# Designing a minibinder for a Sphingomonas PqqD family protein

The target is a PqqD family protein from an unclassified Sphingomonas, possibly a single domain of it: MTITDDMMISQTGNALSTEIDGEAVLIGLETGRYFGLDSIGTEIWRRIEQPCRLDRLCTDLAEAFEGDPAMITAETRAFLALLVERDLARAA

The starting design is a minibinder of 65 residues: MSERERIRERLKDPEYLRAVARNVLREARKVRGADEVEITARTPEGDRLDVTVQRLFEHLLRRPQ

This is the structural model for those sequences.
């Protein structure tokens, strides 16, 4: 449940996904639930296609987006926790 | 085979997946200001899909480049 900075985050492979104009739609294969992501959520989704440390991911996103790094980190962690809860991402 | 299972099998076809995704995003774009919201979208054949929309950009202004 709690995701820590040293954990590796990755897509579980339990979803089909596609992108339309930079926005992803995900479909959980076990649940049949559909998720629509905005462009920022889609960027995060792309970056965890391969395992990535949480701290590295948040640092990279703070450099890519012109915003408060603390807010970027908090939003990213909340989103990743949601993906893990929905079995769309794994944290190890 | 249930209707949801039939749709799930059809979604393995990339063209069908994209058609469904367009409908999902069309409905998602009608919703404003929420971090997470559930909406209804439909397949091209009219079947009901329950969709969770996740918005992040409402809290952050993004890169000027």

The binder's second helix rests on the target's Thr18, Ile20 and Val25. Its second strand pairs with the target strand carrying Arg33, Tyr34, Phe35 and Gly36, and the loop that follows reaches the target's helices at Ile40, Met71 and Phe79.

All structures and binding effects here are computed, and none is measured. Each candidate makes one substitution in the running best, initially the starting design, and is compared with it.

## 1. What does Ala21 to Met do in the binder's second helix?

Result: The substitution is predicted to weaken binding. Alanine sits against the target's Ile20 and Val25, whereas the methionine candidate has no reliably modelled placement. The helix probably lies too close to the target here for a longer side chain. Ala21 stays.

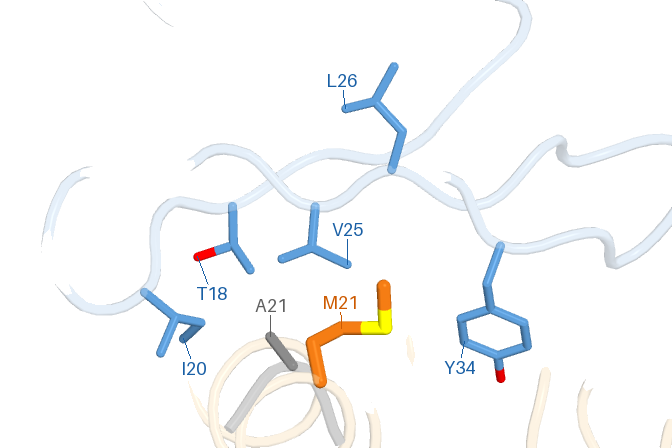
Binder Ala21 to Met near target Ile20 and Val25, with the old side chain gray, the new one orange and target residues blue. Throughout, dashed lines are the polar contacts of just the one model drawn; the text counts only contacts that most of the models share.

## 2. What follows from Pro64 to Lys in the binder's tail?

Result: Predicted binding is about the same. Proline only grazes the target's Glu66, while lysine lies along target Glu63 to Glu66 and hydrogen-bonds to the backbone there. Binder Arg63 gains a salt bridge to target Glu43 but also approaches the like-charged Arg46, which may offset the gains. Proline is retained.

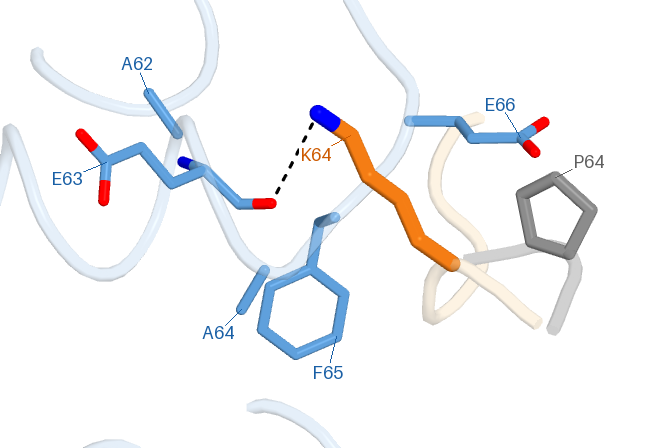
Binder Pro64 to Lys beside target Glu63 to Glu66, with the old binder laid onto the new pose.

## 3. How does Val51 to Leu fare in the binder's second strand?

Result: Leucine is predicted to weaken binding. Like valine, it touches the target's Tyr34, but binder Glu38 loses its salt bridge to target Arg33 and binder Thr52 leaves target Phe35. Valine's compact, beta-branched shape suits strands and may seat this one better, so far as the contacts suggest. The running best is unchanged.

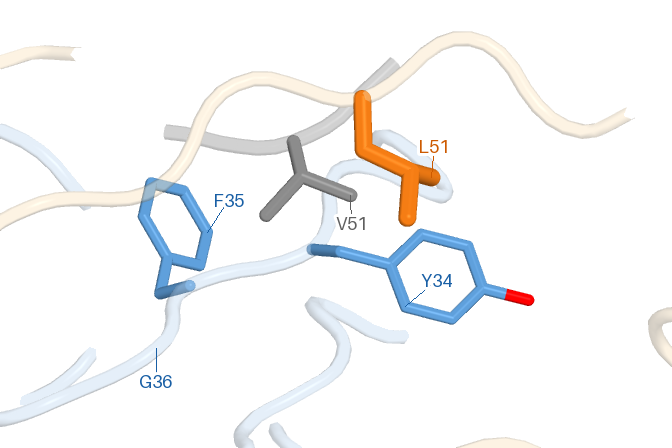
Binder Val51 to Leu beside target Tyr34, Phe35 and Gly36.

## 4. What happens with Arg29 to Val in the binder's second helix?

Result: Weaker binding is predicted. Arginine forms a salt bridge with the target's Glu23, while short, uncharged valine finds no lasting partner. The binder shifts, bringing its Leu17 onto target Leu16 and Ile27 but taking its Val24 off target Val25. The charge pair may help hold the helix in this pose, and Arg29 remains.

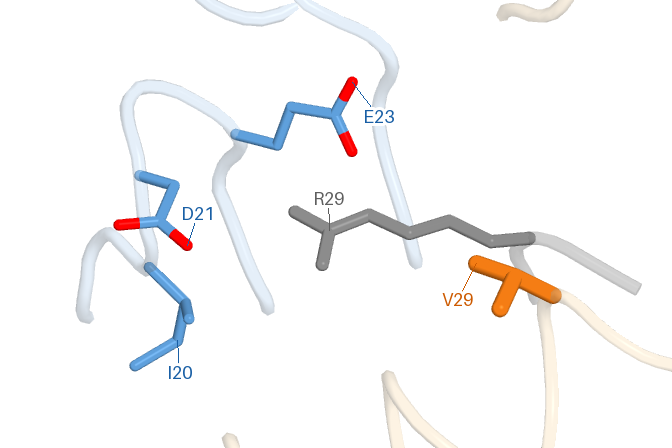
Binder Arg29 to Val near target Ile20, Asp21 and Glu23.

## 5. What is the effect of Val51 to Tyr in the binder's second strand?

Result: This candidate is predicted to weaken binding. Tyrosine keeps valine's contact with the target's Tyr34 and adds Gly32. Around it, binder Leu11 leaves target Tyr34, binder Val24 moves from target Val25 to Tyr34, and binder Glu36 replaces Glu38 as the partner of target Arg33. As with leucine, extra bulk seems to disturb the surrounding fit. Valine stays.

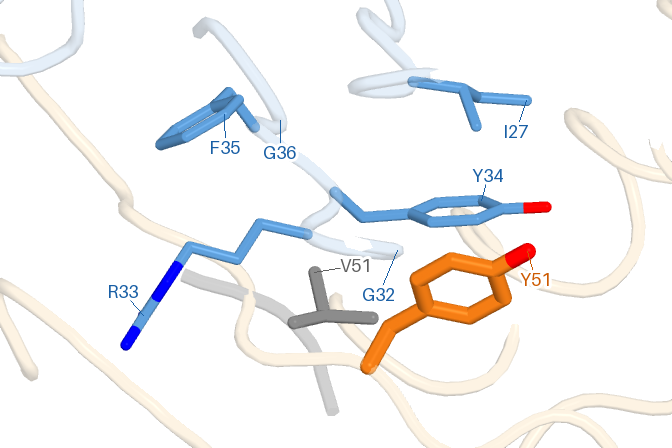
Binder Val51 to Tyr near target Gly32, Arg33 and Tyr34.

## 6. What does Val24 to Leu bring to the binder's second helix?

Result: The substitution is predicted to weaken binding and is dropped. Valine touches the target's Val25, and leucine reaches both Val25 and Tyr34, while binder Arg29 gains a salt bridge to target Asp21. These added contacts do not explain the outcome.

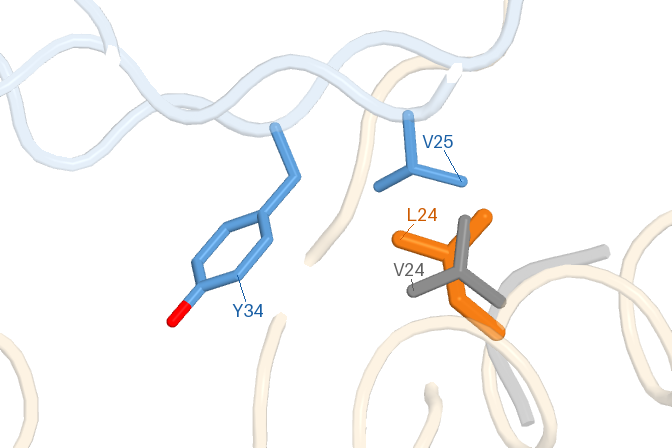
Binder Val24 to Leu with target Val25 and Tyr34.

## 7. How does Thr52 to Tyr play out in the binder's second strand?

Result: Binding is predicted to hold roughly steady. Tyrosine gives up threonine's hydrogen bond to the target's Arg33 and rests against it instead, preserving the Phe35 contact and the backbone pairing with Tyr34 and Gly36. Binder Phe57 gains target Ile44 and Thr76, while binder Glu38 loses target Arg33 and binder Leu56 loses target Ile40. The backbone may matter more here than the side chain. Threonine is kept.

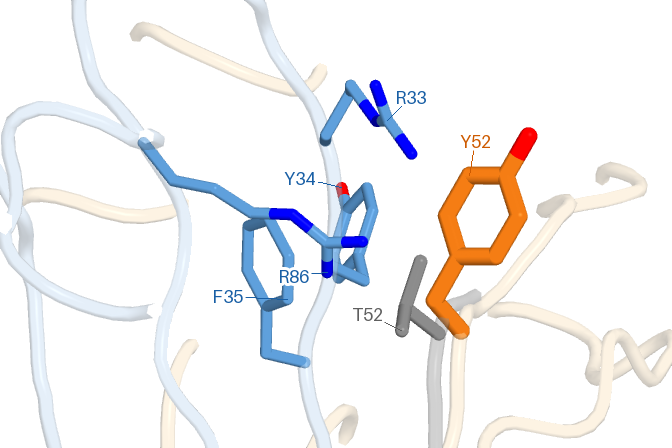
Binder Thr52 to Tyr beside target Arg33, Tyr34 and Phe35.

## 8. What comes of Ala21 to Lys in the binder's second helix?

Result: Lysine is predicted to weaken binding greatly. Alanine's fit against the target's Ile20 and Val25 gives way to a complex that cannot be modelled with confidence. Methionine and lysine together suggest there is little room, and lysine would also push a charge against nonpolar side chains. Alanine remains.

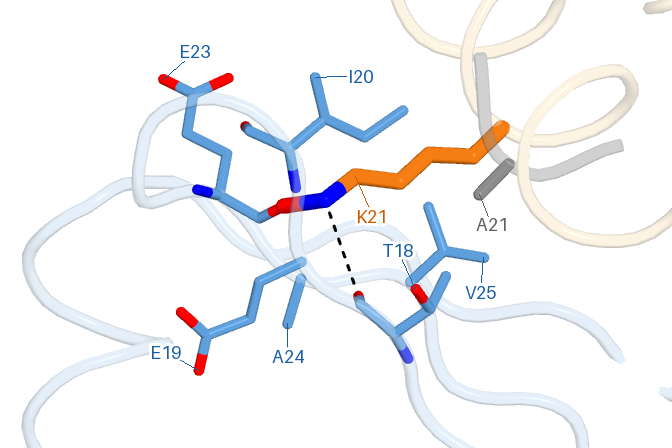
Binder Ala21 to Lys near target Ile20, Glu23 and Val25.

## 9. What does Gln54 to Glu do in the binder's second strand?

Result: Glutamate is predicted to strengthen binding. Glutamine pairs through its backbone with the target's Gly36 and Asp38 and touches Phe79 and Leu82. Glutamate pairs with Tyr34 and Gly36 instead, lies against Phe35 and forms salt bridges with Arg33 and Arg86.

The strand has slid along its partner, and the second helix moves too: binder Leu17 reaches target Ile27, and binder Val24 leaves target Val25. A negative charge between the target's arginines plausibly favors this new alignment. The candidate becomes the running best.

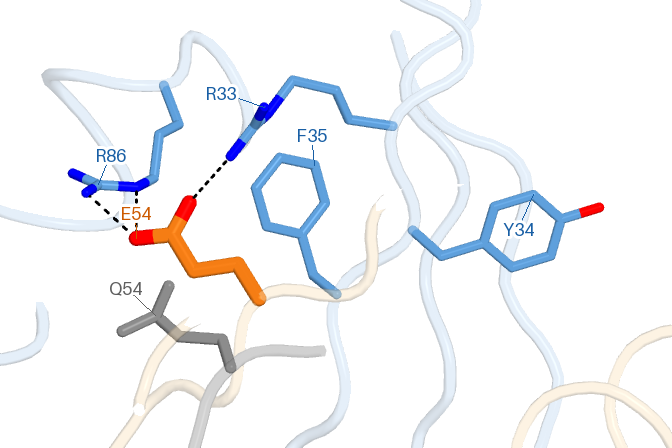
Binder Gln54 to Glu with target Arg33, Tyr34, Phe35 and Arg86, the old binder laid onto the new pose.

## 10. How does Leu56 to Glu fare in the loop after that strand?

Result: The prediction is for weaker binding. In the shifted pose, leucine nestles against the target's Phe35, Leu37 and Arg86, with its backbone bonded to Gly36. Glutamate trades all of this for a salt bridge to Arg86, apparently poor compensation on a largely nonpolar patch. Leu56 stays.

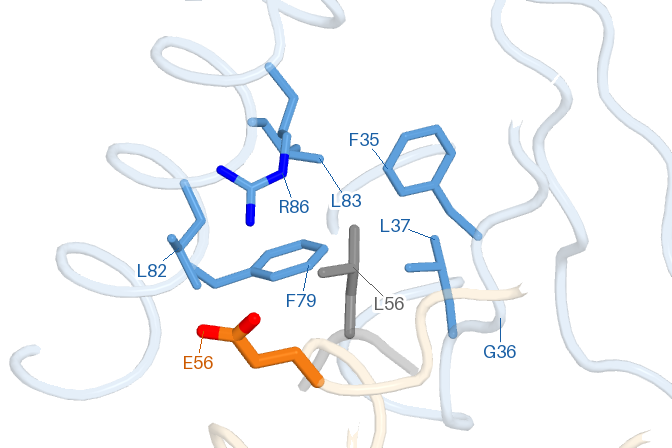
Binder Leu56 to Glu near target Phe35, Gly36, Leu37 and Arg86.

## 11. What happens with Arg63 to Met in the binder's tail?

Result: Little change in binding is predicted. Arginine brushes the target's Ser39 and Phe65, while methionine settles against Phe65. The nonpolar pairing is reasonable but may be too peripheral to matter, and it is not carried forward.

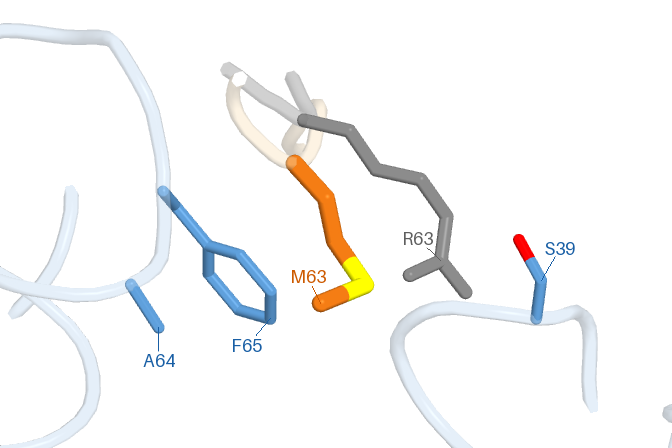
Binder Arg63 to Met near target Ser39 and Phe65.

## 12. What is the effect of Leu17 to Arg in the binder's second helix?

Result: This substitution is predicted to strengthen binding. Arginine preserves leucine's contacts with the target's Leu16, Thr18 and Ile27, and also reaches Ser17, hydrogen-bonding to its backbone. Its long carbon chain can stand in for leucine while its tip donates a hydrogen bond, a likely source of the gain. Elsewhere, binder Arg18 leaves target Thr18 and binder Phe57 meets target Glu75. Arg17 joins Glu54 in the running best.

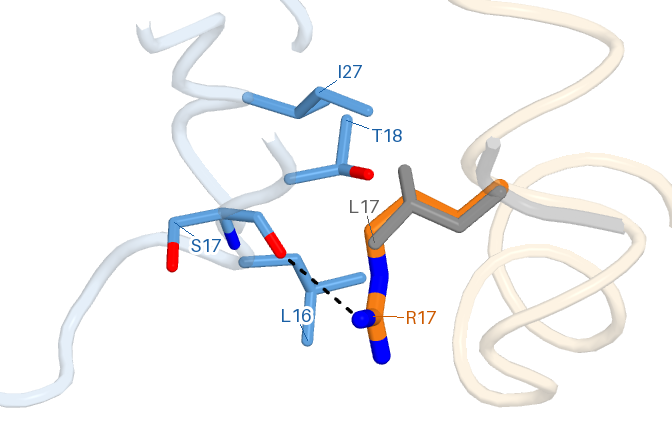
Binder Leu17 to Arg with target Leu16, Ser17, Thr18 and Ile27.

## 13. What follows from Glu58 to Leu in the loop after the binder's second strand?

Result: Leucine is predicted to strengthen binding. Glutamate makes only marginal contact with the target's Asp38, which shares its charge. Leucine tucks against target Ile40, Glu75 and Phe79, and its backbone hydrogen-bonds to Asp38. Binder Phe57 moves off target Glu75 and Phe79 and onto Leu37. Covering nonpolar surface and removing a possible repulsion may both help. The running best now includes Leu58.

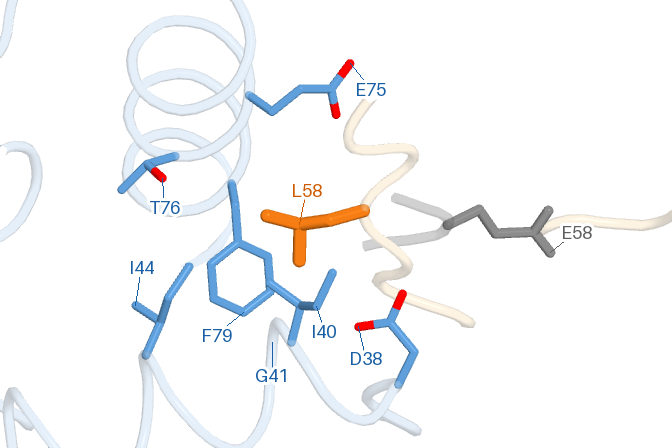
Binder Glu58 to Leu among target Asp38, Ile40, Glu75 and Phe79.

## 14. What does Phe57 to Tyr do in the same binder loop?

Result: Predicted binding is essentially unchanged. Either ring lies against the target's Leu37 and Asp38, and tyrosine's hydroxyl finds no new partner on the target. Phenylalanine is retained.

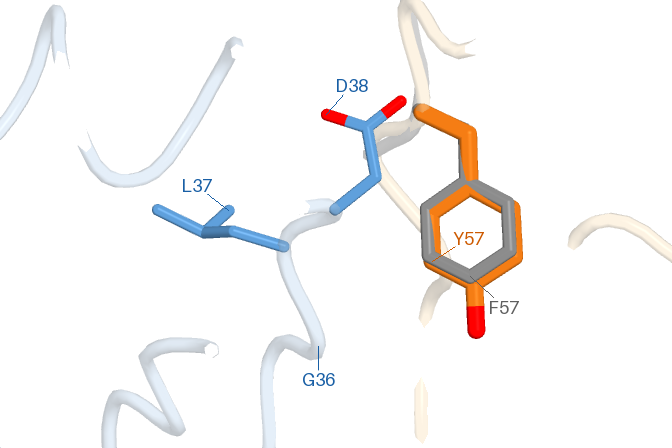
Binder Phe57 to Tyr beside target Leu37 and Asp38.

## 15. What comes of Thr52 to Val in the binder's second strand?

Result: Valine is predicted to bind about as well. In the current pose, threonine touches the target's Arg33 and pairs with the Tyr34 backbone, and the similarly shaped valine does likewise. As with tyrosine, the backbone pairing survives, which probably explains the tolerance. Thr52 stays.

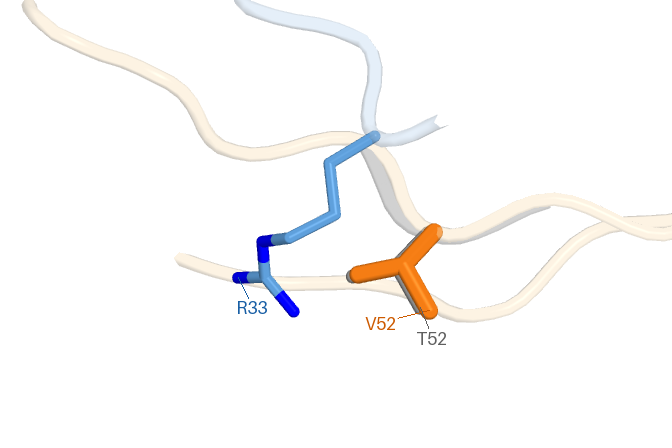
Binder Thr52 to Val beside target Arg33.

## 16. How does Leu60 to Ser play out further along the binder's loop?

Result: The predicted effect on binding is neutral. Leucine leans on the target's Glu75, and serine keeps that contact while adding a hydrogen bond. Binder Glu54 loses some close contact with target Arg86. The new bond may gain little over bonding to water, and the running best keeps leucine.

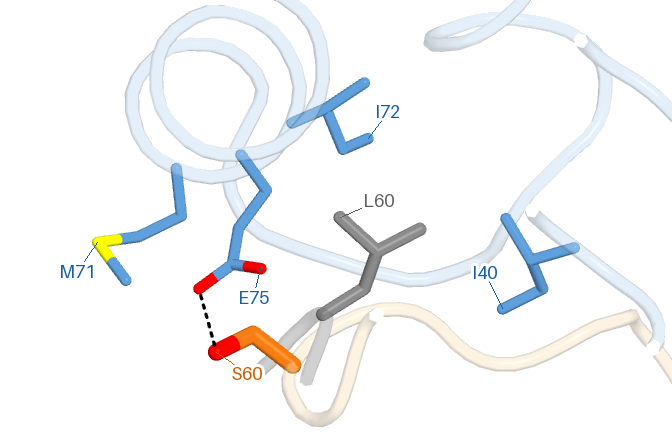
Binder Leu60 to Ser near target Ile40, Met71 and Glu75.

## 17. What does Leu56 to Lys do in the loop after the binder's second strand?

Result: It is predicted to weaken binding. Leucine contacts the target's Phe35, Leu37 and Phe79. Lysine exchanges Leu37 for Leu82, keeps the backbone bond to Gly36 and adds one to Asp38, while binder Phe57 also loses target Leu37. With glutamate faring poorly too, this nonpolar patch seems to disfavor a charge of either sign. Leucine remains.

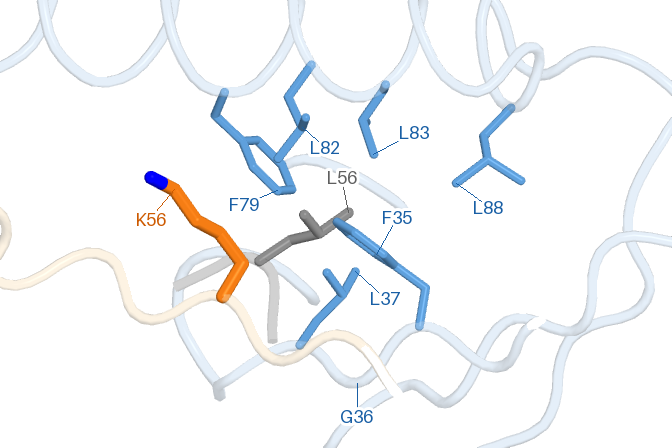
Binder Leu56 to Lys among target Phe35, Leu37, Phe79 and Leu82.

## 18. What happens with Val20 to Phe in the binder's second helix?

Result: Phenylalanine is predicted to weaken binding and is not kept. Both side chains only skim the target's Tyr34, and binder Arg8 gains a hydrogen bond to the backbone of target Leu29. The contacts leave the loss unexplained.

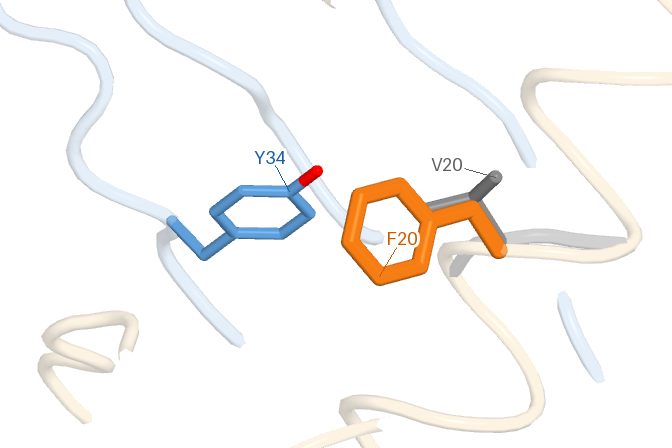
Binder Val20 to Phe near target Tyr34.

## The best design

Candidate 13 is the best overall, carrying Gln54 to Glu, Leu17 to Arg and Glu58 to Leu. It is predicted to bind far more strongly than the starting design, and its interface is modelled with confidence.

Its sequence is: MSERERIRERLKDPEYRRAVARNVLREARKVRGADEVEITARTPEGDRLDVTVERLFLHLLRRPQ

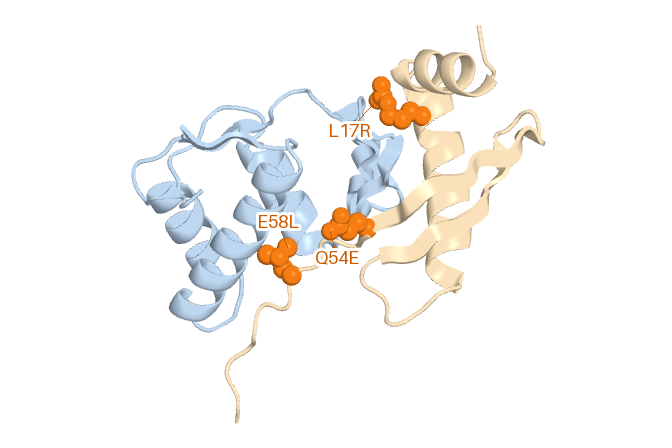
The whole final complex, with the target pale blue, the binder pale orange and the side chains that differ from the start as orange spheres.

## What this target wants from a binder

The predictions favor a binder strand paired with the backbone of target Tyr34 and Gly36, with glutamate at binder position 54 to meet target Arg33 and Arg86. In the following loop, they favor leucine at 56 against target Phe35, Leu37 and Phe79, and leucine at 58 against target Ile40 and Phe79. On the second helix, they favor arginine at 17, combining nonpolar contact with a bond to the target's Ser17 backbone, and a small alanine at 21 against target Ile20 and Val25.

They disfavor long side chains at binder position 21, charges at 56 and the larger replacements tried for valine at 20, 24 and 51. Replacing binder Arg29 with valine is also unfavorable, at least in the starting pose. Binder positions 52, 57, 60, 63 and 64 tolerate the substitutions tried without a predicted gain, so an added contact is not by itself a sign of a better design.